Tuning a nanobody against a cell wall biosynthesis glycosyltransferase

The target was a cell wall biosynthesis glycosyltransferase from Pseudomonadota, possibly a single domain of it: MIDVIIPCYNAENTLLRSVQSALNQAELGKIWLIDDSSTDRTFELMLSLKKQFPKKICIEQMPKNGGVAKARNWGALQSEAEIIAFLDADDAYEPQALQVAQAVMDFCPDVSLVRLDLKPVGIAEKICHASSI

The starting nanobody, numbered sequentially along its chain, was: QVQLQESGGGLVQAGGSLRLSCAASGTTISDSINGWYRQAPGKERELVASILTSGLTIYADSVKGRFTISRDNAKNTVYLQMNSLKPEDTAVYYCAVLDVERYRRGEDFEYWGQGTQVTVSS

All structures and effects here were computed, by comparing predicted interfaces, and none was measured.

The first step put arginine in place of the binder's Leu52 in CDR2, and methionine in place of Tyr103 and glutamate in place of Phe109 in CDR3. On the target, Leu52 had lain against Glu44 and Leu45, Tyr103 against Phe43, Leu47 and Ile59, and Phe109 against Leu47 and Lys51. Together the substitutions pushed predicted binding sharply downward from the starting design, which remained the reference. No reliable pose emerged. Two charges had entered largely nonpolar contacts and two rings had gone, so no single cause could be assigned.

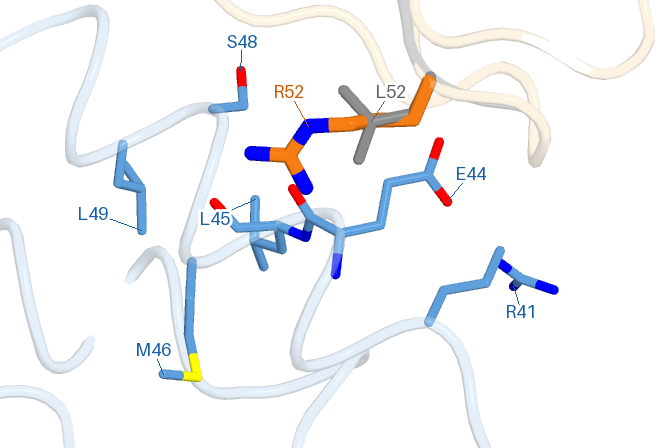
Arginine in place of Leu52, overlaid on the earlier pose near target Glu44, Leu45 and Ser48, with the old side chain gray, the new one orange and target residues blue. The close-ups each come from a single predicted structure, whose polar contacts are dashed; a bond that most other predictions lack is treated as absent in the text.

The next step tried phenylalanine in place of Ile33 in CDR1, isoleucine in place of Thr53 in CDR2, and tyrosine in place of Phe109. Ile33 had touched target Glu44 and Leu47, while Thr53 had hydrogen-bonded to that glutamate through both backbone and side chain. Carrying all three, the binder formed a far weaker predicted interaction than the reference and could not be placed with confidence. Isoleucine has no hydroxyl to offer the glutamate, and a ring at 33 may have been too bulky, but the effects were not separable.

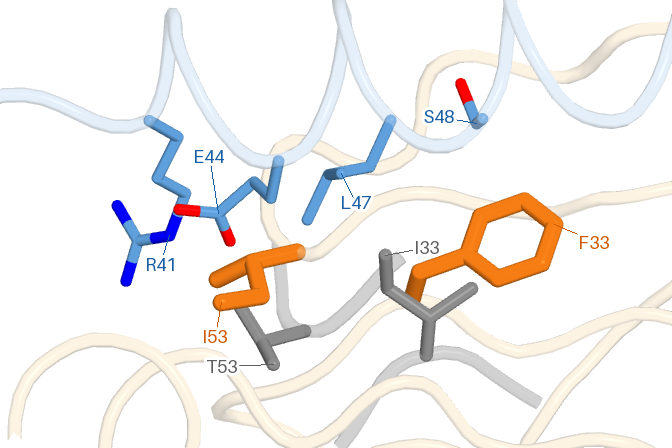
Phenylalanine in place of Ile33 and isoleucine in place of Thr53, with target Arg41, Glu44 and Leu47.

Then came methionine in place of Leu52, aspartate in place of Ile58 and methionine in place of Phe109. Ile58, in CDR2, had rested on the target's Gln52. This binder was predicted to underperform the reference badly, and its pose was uncertain. Flexible methionines may have packed less well, or the aspartate may have been costly to bury.

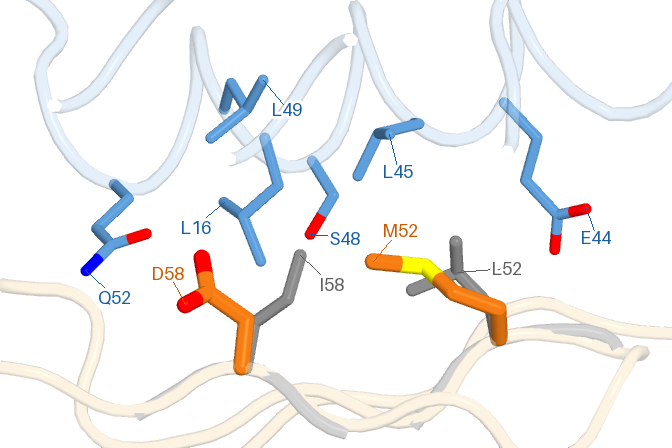
Methionine in place of Leu52 and aspartate in place of Ile58, overlaid on the earlier pose near target Leu45, Ser48 and Gln52.

The fourth step was glutamine in place of Tyr103, whose ring had covered target Phe43, Leu47 and Ile59. The modelled grip on the target loosened greatly, leaving no dependable pose. Those three residues form a hydrophobic patch, which a smaller, polar amide would probably cover poorly.

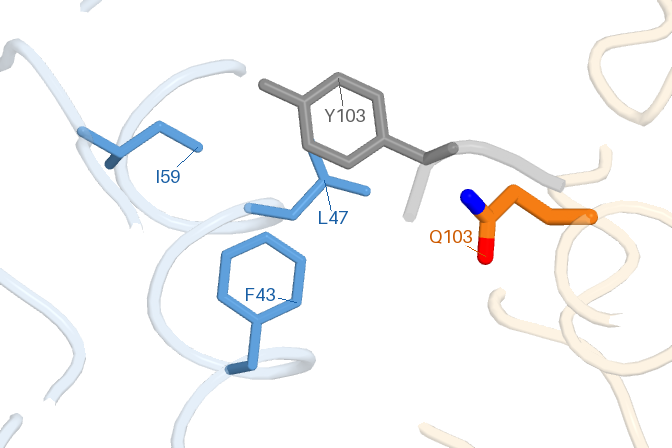
Glutamine in place of Tyr103, overlaid on the earlier pose beside target Phe43, Leu47 and Ile59.

Isoleucine in place of Val100 added one carbon to a CDR3 residue that had sat against the target's Phe43 and Glu44. This variant was a weaker predicted binder than the reference, and its placement was unsure. Since the chemistry hardly changed, the likeliest explanation was a lack of room.

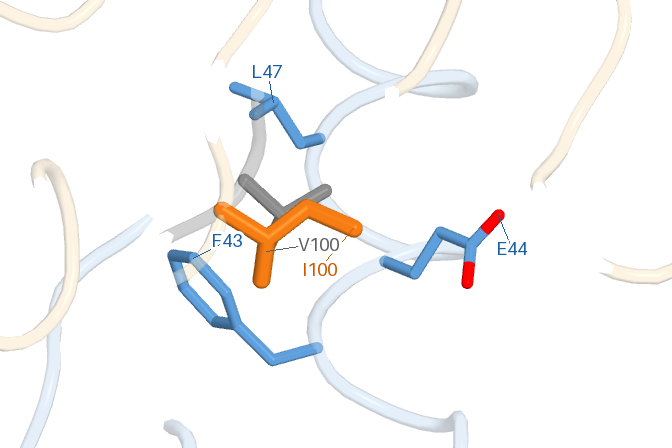
Isoleucine in place of Val100, with target Phe43, Glu44 and Leu47.

Tryptophan in place of Phe109 enlarged the ring that had lain on target Leu47 and Lys51. The substitution moved predicted binding essentially nowhere, and the reference stood. The indole kept both contacts, while the binder's Val100 gained the target's Leu47 and Tyr103 lost its Ile59. The larger ring seemed to be accommodated by a rearrangement in CDR3 that brought no net benefit.

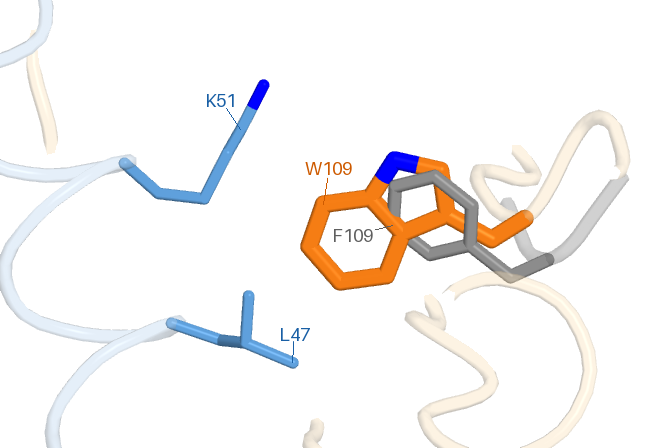
Tryptophan in place of Phe109, with target Leu47 and Lys51.

The seventh step tried tyrosine in place of Phe109 on its own, at the same contact with target Leu47 and Lys51. Carrying it, the binder formed a stronger predicted interaction than the reference, and became the new reference. The ring kept its packing and the residue gained a hydrogen bond to Lys51. Tyrosine plausibly suits a lysine, offering a flat face to its carbon chain and a hydroxyl to its amine. The loss in the second step therefore probably came from position 33, position 53 or both.

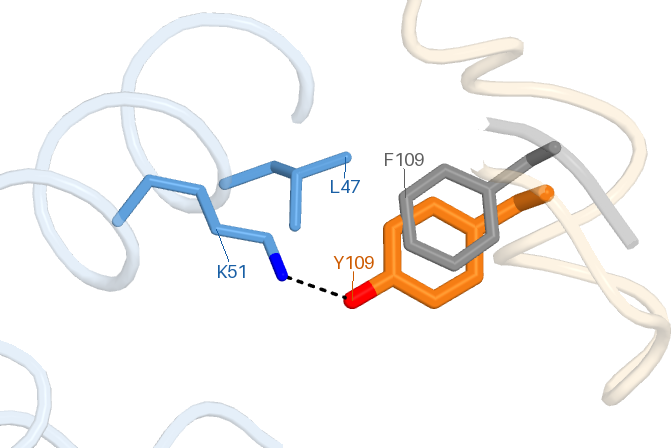
Tyrosine in place of Phe109, with target Leu47 and Lys51.

Next was tyrosine in place of Ile33, which in the new reference touched the target's Glu44. This binder was predicted to fall far short of the reference and had no trustworthy pose. As with the earlier phenylalanine, a ring may simply not have fitted between CDR1 and the target helix.

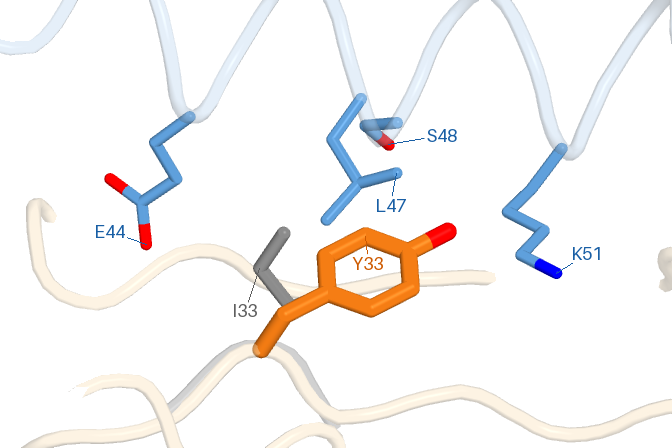
Tyrosine in place of Ile33, overlaid on the earlier pose near target Glu44, Leu47, Ser48 and Lys51.

Glutamine in place of Tyr109 changed the residue that lay on target Leu47 and Lys51 and hydrogen-bonded to the lysine. The predicted grip loosened severely, and the pose became uncertain. Glutamine can also accept a hydrogen bond, so that ability was apparently not enough. Phenylalanine, tryptophan and tyrosine had all been accommodated here, suggesting that the aromatic surface came first and the hydroxyl was a bonus.

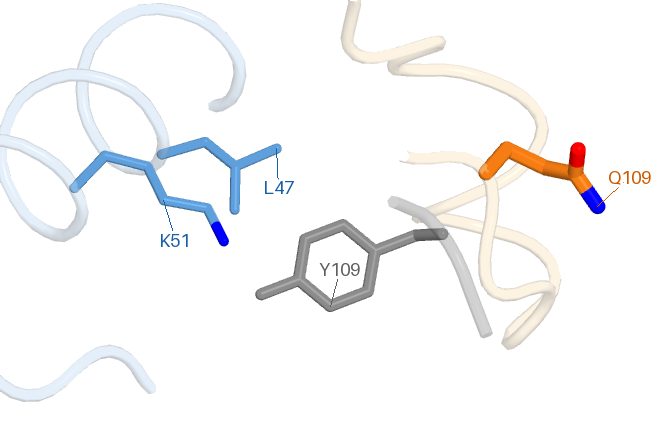
Glutamine in place of Tyr109, with target Leu47 and Lys51.

The tenth step combined serine in place of Thr53, tyrosine in place of Ser54 and lysine in place of Arg104. In the reference, Thr53 had hydrogen-bonded to target Arg41 and Glu44, and its CDR2 neighbour Ser54 had touched Arg41. Arg104, in CDR3, had lain on target Phe43 and formed a salt bridge with Asp35. The variant was a stronger predicted binder than the reference, and all three substitutions were carried forward. Ser53 kept both hydrogen bonds to Glu44 but lost the one to Arg41, Tyr54 spread over Arg41 and Glu44, and Lys104 stayed on Phe43 without the salt bridge. The binder's Leu52 also reached target Ser48. Added packing may have outweighed the lost polar contacts, though this step alone could not apportion the credit.

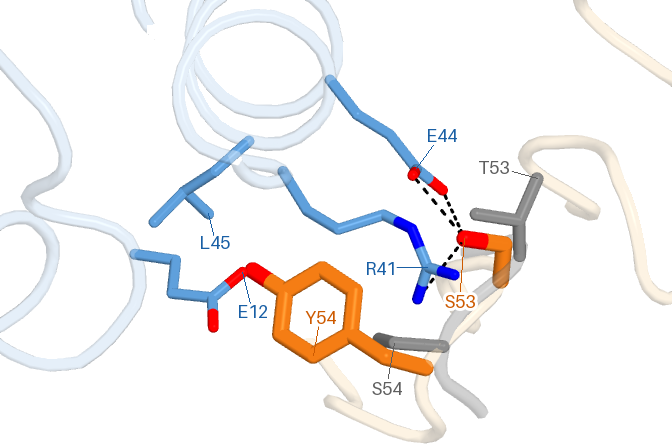
Serine in place of Thr53 and tyrosine in place of Ser54, with target Glu12, Arg41, Glu44 and Leu45.

Alanine in place of Tyr54 then removed the ring that had covered the target's Arg41 and Glu44. The substitution pushed predicted binding downward, so the tyrosine stayed. Alanine reached only Arg41, and the binder's Leu52 lost its contact with target Ser48. This suggested that the tyrosine had supplied at least part of the previous gain, probably by lying along the carbon stems of the two charged side chains.

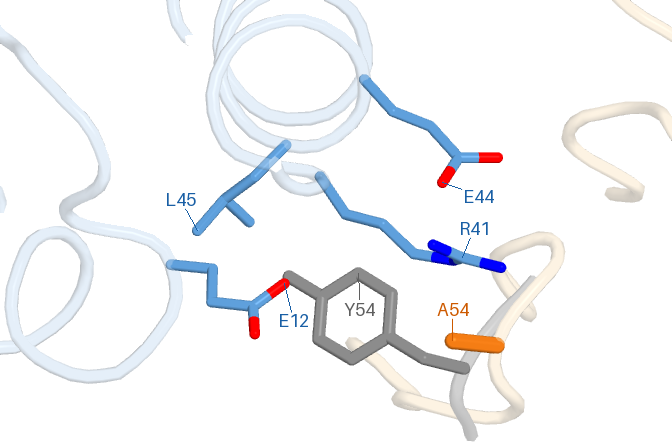
Alanine in place of Tyr54, with target Glu12, Arg41, Glu44 and Leu45.

Methionine in place of Tyr103 was now tried alone, where the ring still spanned target Phe43, Leu47 and Ile59. Carrying it, the binder formed a much weaker predicted interaction than the reference, with no well-defined pose. Taken with the glutamine result, this implied that hydrophobicity alone was insufficient and that the patch needed something broad and rigid.

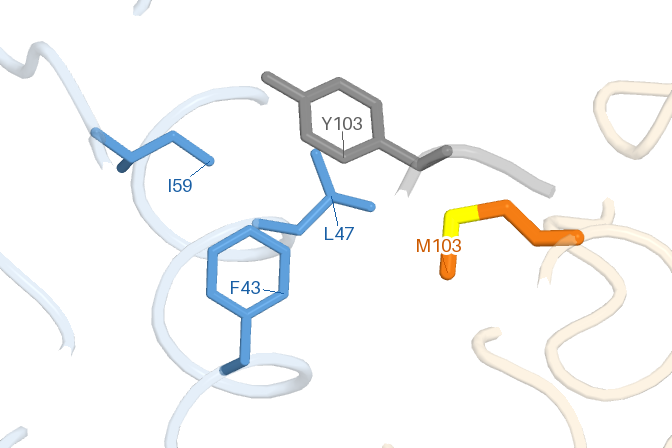
Methionine in place of Tyr103, overlaid on the earlier pose beside target Phe43, Leu47 and Ile59.

The thirteenth step put leucine in place of Ile58, which by then only grazed the target's Leu45, Ser48 and Gln52. This binder was predicted to outbind the reference and replaced it. Leu58 settled against target Leu16 and Ser48, and the binder's framework Leu47 regained contact with target Lys51. The two side chains are isomers, so shape was the likely reason: leucine branches farther from the backbone and could reach a nonpolar surface that isoleucine had missed.

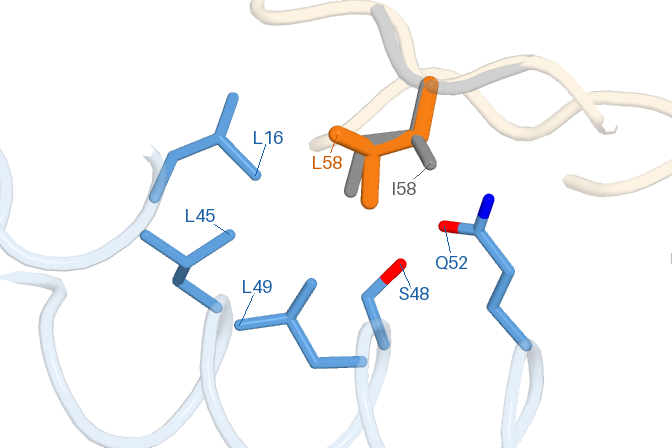
Leucine in place of Ile58, with target Leu16, Leu45, Ser48 and Gln52.

Aspartate in place of Glu110 shortened a CDR3 side chain that had formed a salt bridge with the target's Lys51. The modelled grip neither tightened nor loosened appreciably, and the glutamate was kept. Asp110 made no consistent contact, and the binder's Tyr109 lost its packing on target Leu47. The contacts did not explain why this cost so little, although exposed salt bridges often contribute only modestly.

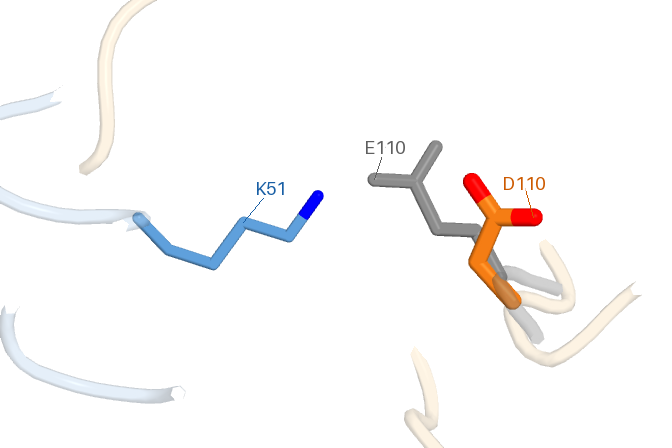
Aspartate in place of Glu110, with target Lys51.

Tryptophan in place of Lys104 changed a residue that had rested on the target's Phe43. The variant was a weaker predicted binder than the reference and was set aside. The indole kept Phe43 and also reached target Gln61, so the contacts alone did not account for the loss. Arginine and lysine had both served here, and a positive charge near target Asp35 may have helped even without a direct salt bridge.

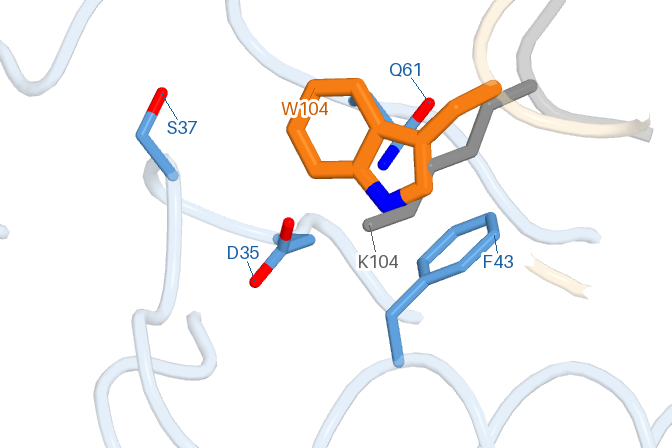
Tryptophan in place of Lys104, with target Asp35, Phe43 and Gln61.

The best design overall came from the thirteenth step and carried Ser53, Tyr54, Leu58, Lys104 and Tyr109. It had a confidently modelled interface and was predicted to bind far better than the starting nanobody. Its sequence was: QVQLQESGGGLVQAGGSLRLSCAASGTTISDSINGWYRQAPGKERELVASILSYGLTLYADSVKGRFTISRDNAKNTVYLQMNSLKPEDTAVYYCAVLDVERYKRGEDYEYWGQGTQVTVSS

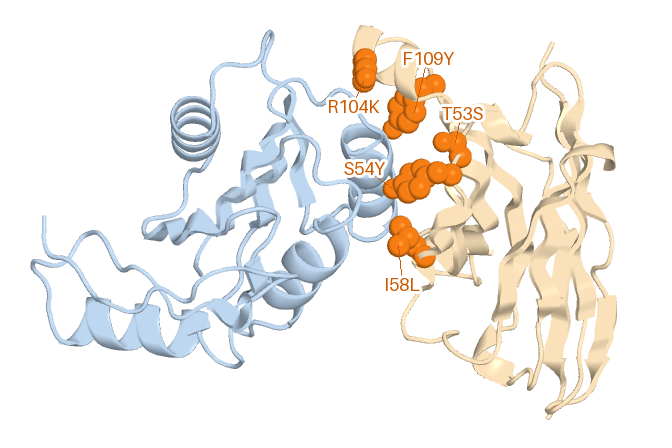
The final complex, with the target pale blue, the binder pale orange and the side chains that differ from the start as orange spheres.

Overall, the predictions favored close coverage of the target helix from Phe43 to Gln52, with aromatic rings at three binder positions. Tyr103 covered target Phe43, Leu47 and Ile59, Tyr54 covered Arg41 and Glu44, and Tyr109 lay on Leu47, although its hydrogen bond to Lys51 was not evident in the final model. They favored compact aliphatic residues at 33 and 100, leucine at 58 to reach target Leu16, and probably a flexible, positive residue at 104. Every confident design retained Leu52 and a small hydroxyl residue at 53, bonded to target Glu44. The binder's Tyr59 backbone bond to target Gln52 and the salt bridge from its framework Glu44 to target Lys55 were present at both start and finish but never tested, while the salt bridge from Glu110 appeared dispensable. The predictions argued against trading the rings at 103 and 109 for flexible chains, shrinking 54 to alanine, or adding bulk at 33, 100 and 104.